# Side-chain requirements for a minibinder against a Bacteroidia RelE/ParE toxin

A protein surface that mixes exposed hydrocarbon with carboxylates poses a chemical problem: a partner must exclude water from the former while leaving the latter solvated or paired. The target here, a type II toxin-antitoxin RelE/ParE family toxin from Bacteroidia, presents such a surface across its helices and an adjoining strand.

Target sequence: MRYKVKWTLSAQNDFDLITDYLLENWSDSVLQKFIEITEASIQQIIRFPTLFPIIYKKERVRKCVLTKQNTLYYKIKDSEIQILRIFDTRLNPSKLQF

Starting sequence of the 79-residue minibinder: MSSKEIAKLFRKLRKVIRRVLKESDSIAEAERLAEKVIKESGDPDLYEFYKSPKGKNLFKELLKFFKKNAEFFSEEEEQ

Predicted starting complex, target first:
């Protein structure tokens, strides 16, 4: 069973801001590790879409912790895994919006 | 080169990667197109970054990541 992985525009912007922050304030090694962890987590979600817990029952949004600072939010719709947001506590410590 | 300048070049590189993936059918085609776009950009700092070990590694890693894991859906598809 194959799920397509789709990103909202918000998730794309989140990824861009995080990767900009990591390269500017840390290093290319930290950035590369973030990309690797994100990919590994996405592949794990593809293999086991319901592995991570639902945190918003109505919207059926699931939470996948990537690192101490980064959390990925997704949902399953039809044959798609939709990546909704990626938060970084250093950039966006406050409200989660979908 | 400062971390701020490197981050600016990284943003340009990421933009090129997304463009060439949209315009290519394969990784090999995307790589060829990216080099052409960067050479023709008239930005020697971007080209030097792209050819550096750090820039080359970031380019290849992001290209594979986006190709494999990052199909976008537009706000039109959400609605």
């Amino acid at each position: 069973m194959r799920y397509k992985v789709k990103w909202t525009l918000s998730a794309q912007n989140d990824f861009d801001l995080i990767t900009d922050y990591l390269l500017e304030n840390w290093s290319d090694s930290v950035l590369q590790k973030f990309i690797e962890i994100t990919e590994a987590s996405i592949q794990q979600i593809i293999r086991f879409p319901t592995l991570f817990p639902i945190i918003y029952k109505k919207e059926r949004v699931r939470k996948c912790v990537l690192t101490k600072q980064n959390t990925l939010y997704y949902k399953i719709k039809d044959s798609e895994i939709q990546i909704l947001r990626i938060f970084d506590t250093r950039l966006n410590p406050s409200k989660l919006q979908f | 080169m400062s971390s701020k300048e490197i981050a600016k070049l990284f943003r340009k590189l990421r933009k090129v990667i997304r463009r060439v993936l949209k315009e290519s059918d394969s990784i090999a085609e995307a790589e060829r197109l990216a080099e052409k776009v960067i050479k023709e950009s008239g930005d020697p700092d971007l080209y030097e970054f792209y050819k550096s070990p750090k820039g080359k590694n970031l380019f290849k890693e992001l290209l594979k990541f986006f190709k494999k894991n990052a199909e976008f859906f537009s706000e039109e598809e959400e609605q």

All structures and binding effects described here are computed rather than measured. Each design modifies the parent sequence, meaning the best binder so far. Residues belong to the binder unless assigned to the target.

(1) The predicted effect of Ser3→Tyr with Phe65→Tyr on binding is strongly negative. In the parent, Ser3 of helix 1 hydrogen-bonds to the backbone of target Glu24, while Phe65 of helix 4 lies among target Trp7, Phe15, Ile35, Thr38 and Glu39. The variant cannot be placed reliably, so its contacts are unknown.

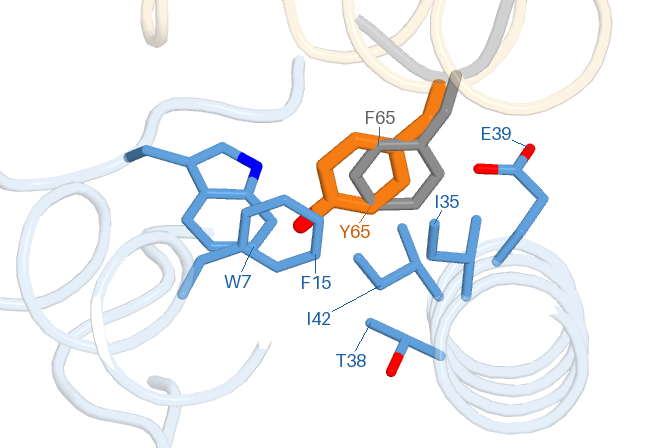
Phe65→Tyr is shown with the old side chain gray, the new one orange, and target residues, including Trp7, Phe15 and Ile35, blue. These views use one predicted model apiece and draw its polar contacts as dashes; some don't hold up in repeat predictions, and the text doesn't count them.

(2) The variant with Phe73→Val and Glu78→Ala is modelled as equivalent to the parent, which is retained. In the C-terminal loop, valine still touches target Trp7 and Thr8 but loses target Lys6, Gln82 and a backbone hydrogen bond, suggesting that these contribute little. Neither residue at position 78 engages the target steadily.

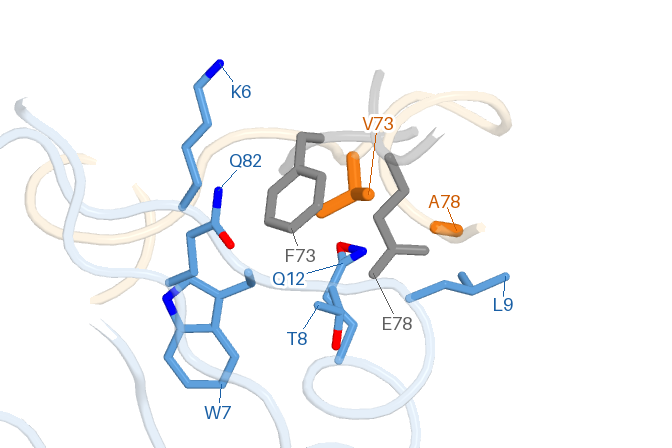
Phe73→Val and Glu78→Ala are shown with target Lys6, Trp7, Thr8 and Gln82.

(3) With Arg14→His and Phe65→Tyr, predicted affinity worsens greatly, and no dependable complex emerges. Arg14 of helix 1 forms salt bridges with target Asp16 and Asp20, which a shorter, mostly neutral histidine is unlikely to reproduce. Its cost cannot be separated from that of the tyrosine.

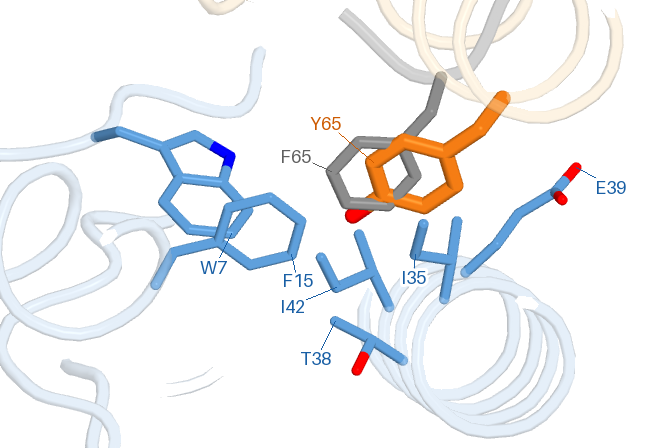
Phe65→Tyr appears among target Trp7, Phe15, Ile35 and Thr38.

(4) Together, Phe65→Tyr, Ala70→Asn and Phe72→Trp have a strongly negative computed effect. Ala70 and Phe72 originally rest against target Trp7, but the variant's binding mode is unresolved. Tyr65 is common to all three unresolved designs, suggesting that its largely nonpolar surroundings tolerate a hydroxyl poorly, although it is never tested alone.

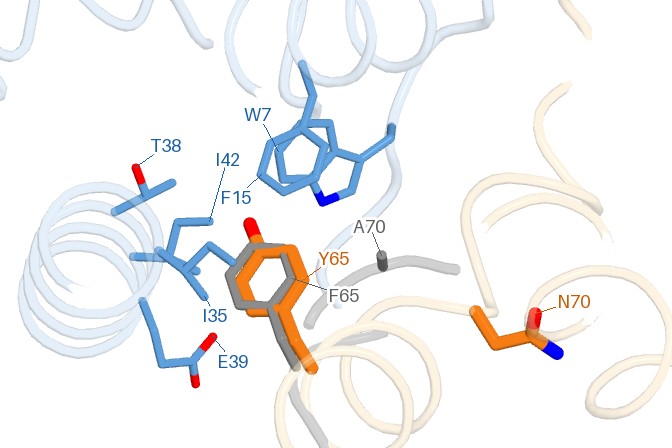
Phe65→Tyr and Ala70→Asn are drawn with target Trp7, Phe15 and Ile42.

(5) The design carrying Ala7→Tyr, Glu71→Lys and Phe73→Leu is predicted to be a compromised binder. Tyr7 adds target Leu23 to an existing contact with target Glu24. In the loop, backbone bonding persists, but Lys71 no longer packs against target Lys6, nor Leu73 against target Trp7. Repulsion between the lysines may contribute, despite new salt bridges elsewhere.

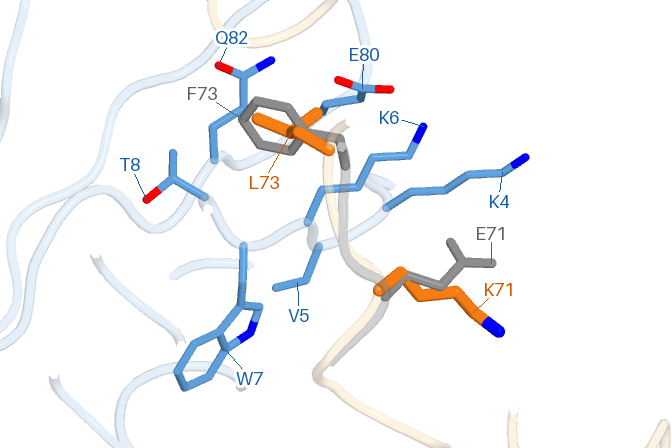
Phe73→Leu and Glu71→Lys are shown near target Lys6, Trp7 and Thr8.

(6) After Phe10→Leu and Lys68→Asn, expected affinity worsens. On helix 1, leucine retains target Thr19 and Leu23 but falls short of target Leu31. On helix 4, neutral asparagine forfeits the salt bridge to target Glu39. Either loss could matter.

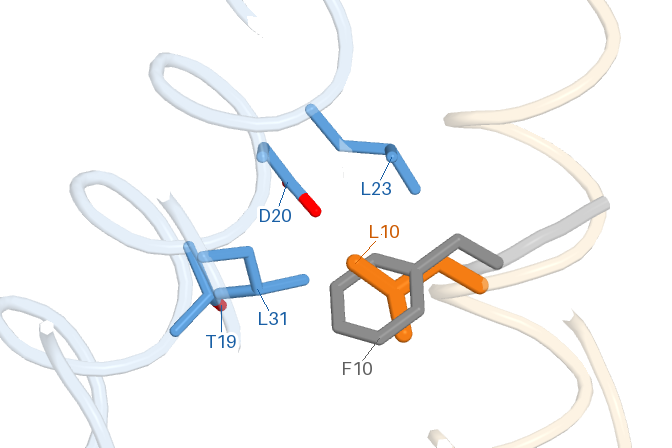
Phe10→Leu appears with target Thr19, Leu23 and Leu31.

(7) The modelled effect of Ser3→Arg with Phe10→Val is neutral, and the parent stands. The hydrogen bond from position 3 moves from the backbone of target Glu24 to that of target Trp26, while Val10 reaches only target Leu23. Either Arg3 compensates for the lost packing, or the preceding decline owes more to removing Lys68.

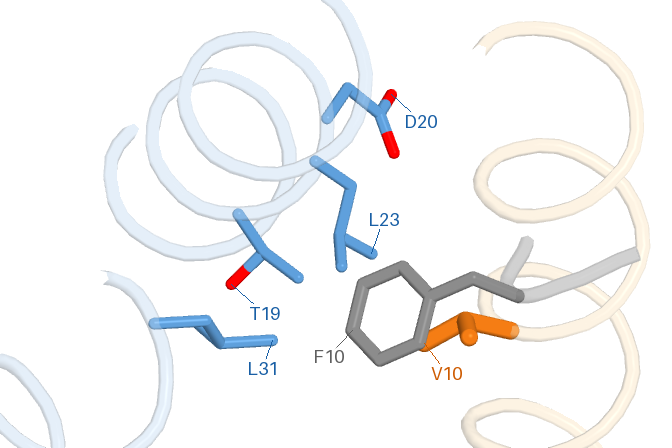
Phe10→Val is drawn beside target Thr19, Leu23 and Leu31.

(8) The variant with Glu61→Leu, Phe73→Glu and Glu77→Asp is predicted to be an improved binder and becomes the parent sequence. Leu61 of helix 4 keeps the contacts with target Gln32 and Ile35 while removing a negative charge beside target Glu36, a plausible but unisolated source of the gain. Glu73 loses the ring's packing, keeps the backbone bond to target Trp7 and adds one to target Gln12. Position 77 still makes no lasting contact.

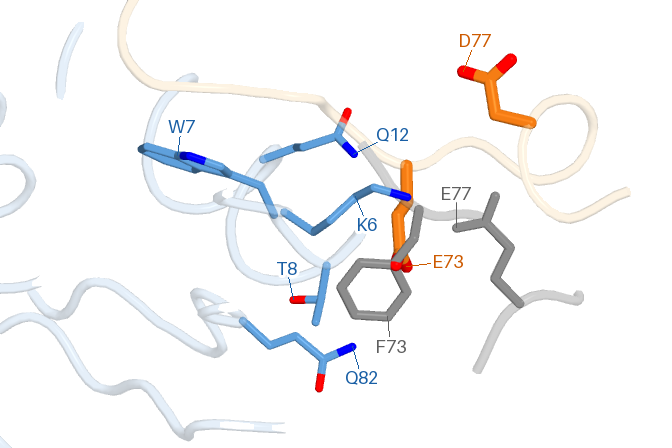
Phe73→Glu and Glu77→Asp are shown with target Lys6, Trp7 and Gln12.

(9) With Phe10→Ile and Leu61→Tyr, computed affinity falls sharply. Ile10 touches only target Leu23, and although Tyr61 gains a hydrogen bond to target Glu36, neighbouring Leu62 loses target Phe15. Since a similar loss at position 10 is tolerated in design 7, the bulk of Tyr61 may be unsettling helix 4.

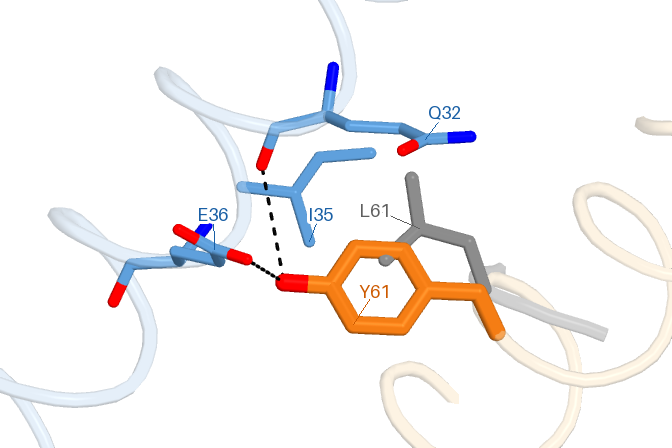
Leu61→Tyr appears with target Gln32, Ile35 and Glu36.

(10) The predicted effect of Arg11→Ser, Leu61→Phe and Phe65→Leu is strongly negative. Ser11 loses arginine's contact with target Asp20, Phe61 exchanges target Gln32 and Ile35 for target Glu36, and Leu65 also misses Ile35. The binder shifts, perhaps because neither helix 4 replacement covers that isoleucine.

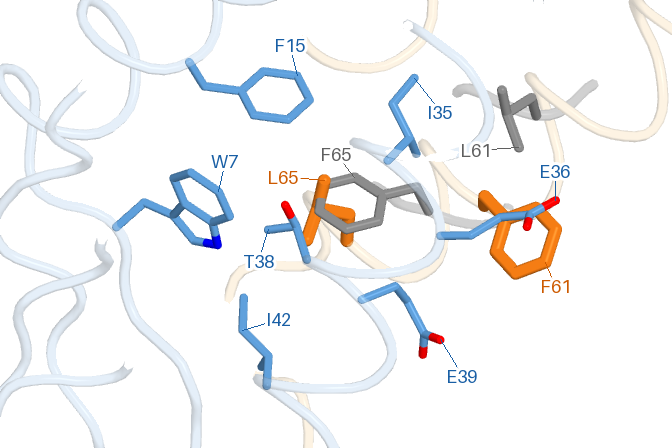
Phe65→Leu and Leu61→Phe are drawn with target Phe15, Ile35 and Glu36.

(11) The design combining Leu58→Val and Phe65→Leu is modelled as a severely compromised binder. Shortening residue 58 on helix 4 removes packing against target Leu23 and Leu31, and Leu65 again misses target Ile35. Both Leu65 designs shift and lose the backbone bond from Asn69 to target Trp7, suggesting that the phenyl ring helps seat the helix.

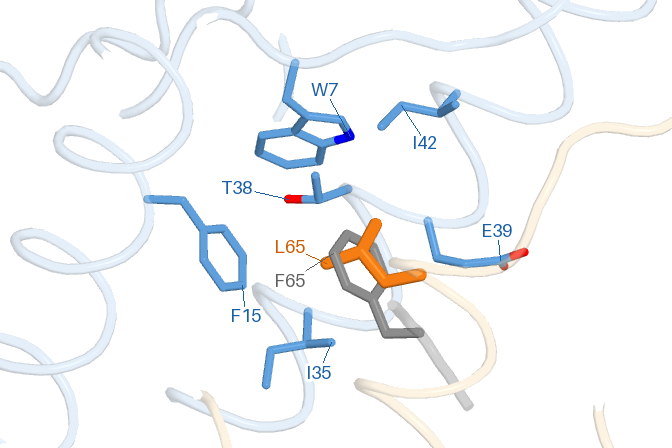
Phe65→Leu is shown among target Trp7, Phe15 and Ile35.

(12) Following Lys54→Arg and Asn69→Thr, predicted affinity improves, and both replacements enter the parent sequence. Early in helix 4, Arg54 adds a salt bridge to the existing contact with target Asp28. At the far end, Thr69 keeps its packing against target Glu39 and Ile42 but gives up asparagine's hydrogen bonds. The new charge pair may outweigh that loss.

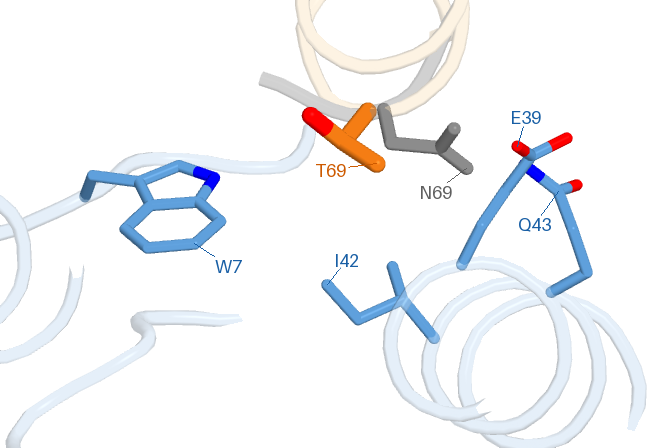
Asn69→Thr appears beside target Trp7, Glu39, Ile42 and Gln43.

(13) The computed effect of Arg14→Ile with Phe66→Gln is strongly negative. Isoleucine only grazes the surface, sacrificing the salt bridges to target Asp16 and Asp20 and a hydrogen bond to target Thr19. On helix 4, both Gln66 and Leu62 lose target Phe15. Charge pairing and nonpolar burial thus probably suffer together.

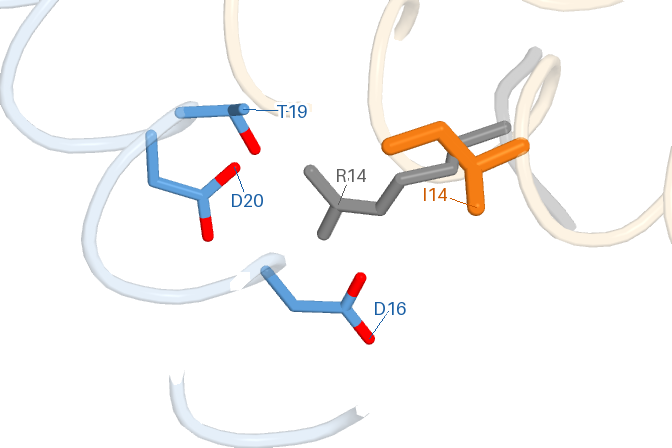
Arg14→Ile is drawn with target Asp16, Thr19 and Asp20.

(14) The variant with Phe65→Gln and Glu73→Arg is expected to be a weaker binder. Gln65 retains target Phe15, Ile35 and Glu39 but loses target Trp7 and Thr38. Glu73 has no persistent contact in this parent, and arginine merely brushes target Trp7, so exchanging the ring for a polar amide is the likelier cause.

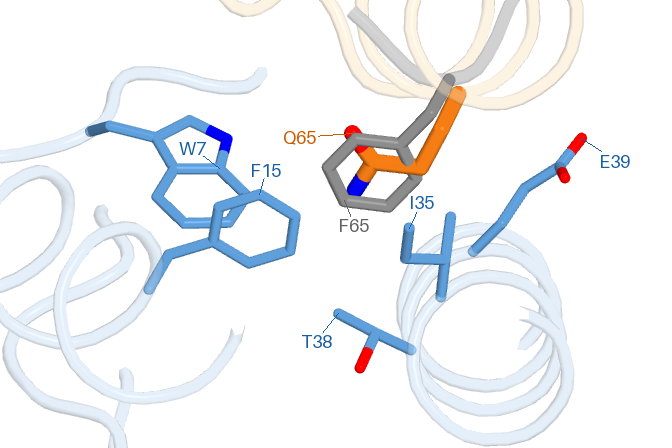
Phe65→Gln is shown with target Trp7, Phe15, Ile35 and Thr38.

(15) With Ala7→Val, Arg18→Met and Leu62→Met, predicted affinity is maintained, and the parent is unchanged. Val7 extends the helix 1 contact from target Glu24 to target Asp20 and Leu23, whereas Met18 loses a salt bridge to target Asp16. These changes may cancel. Met62, like leucine, lies against target Phe15 and Ile35.

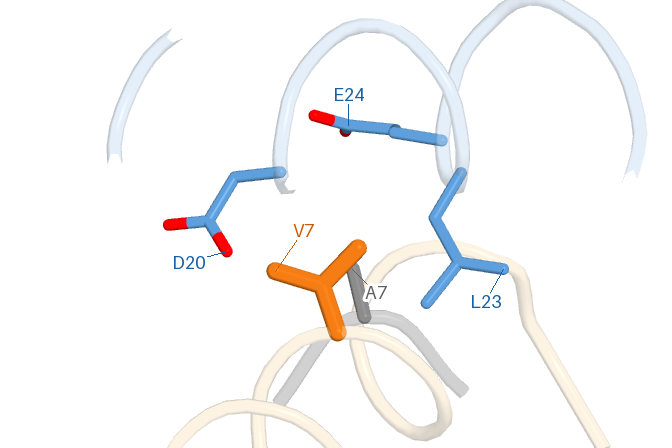
Ala7→Val appears with target Asp20, Leu23 and Glu24.

(16) The modelled effect of Ala7→Val with Lys68→Arg is positive, and both are kept. Val7 makes the same broader contact, now with Arg18 intact. Arg68 reproduces lysine's salt bridge to target Glu39 and backbone bond to target Gln43. The contacts point to valine's added packing, although a contribution from arginine is not excluded.

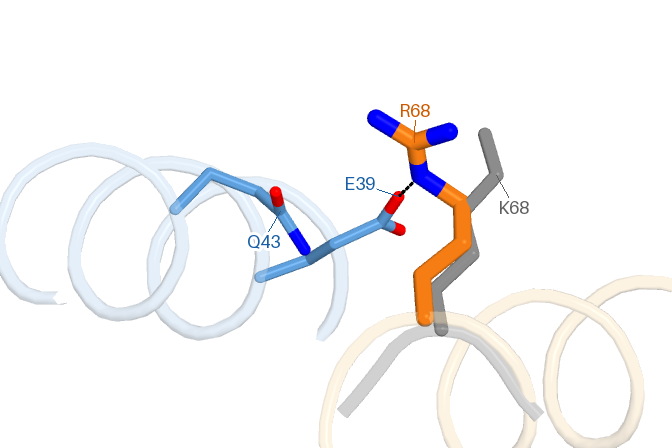
Lys68→Arg is drawn beside target Glu39 and Gln43.

Design 16 is the best overall, with a confidently modelled interface and far better predicted binding than the start. It carries Ala7→Val, Lys54→Arg, Glu61→Leu, Lys68→Arg, Asn69→Thr, Phe73→Glu and Glu77→Asp.

Final sequence: MSSKEIVKLFRKLRKVIRRVLKESDSIAEAERLAEKVIKESGDPDLYEFYKSPRGKNLFKLLLKFFKRTAEFESEEDEQ

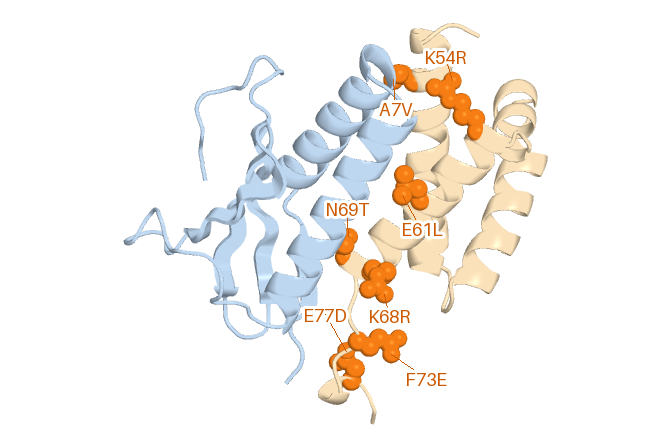
The final complex shows the target in pale blue, the binder in pale orange, and side chains that differ from the start as orange spheres.

Although grouped replacements leave individual roles inferred, the predictions favor a closely fitted nonpolar centre bordered by positive charge. That centre comprises Phe65 among target Trp7, Phe15 and Ile35, supported by Leu61, Leu62 and Phe66, with Thr69 against target Ile42. On helix 1, Val7 and the apparently more tolerant Phe10 cover target Leu23. At the border, arginines suit the target's carboxylates: Arg14 pairs with Asp16 and Asp20, Arg11 with Asp20, Arg18 with Asp16, Arg54 with Asp28, and Arg68 with Glu39. The C-terminal loop appears less important. The predictions disfavor designs with tyrosine, leucine or glutamine at position 65, acidic or aromatic residues at 61, reduced packing at 58 or 66, or no positive charge at 14 or 68.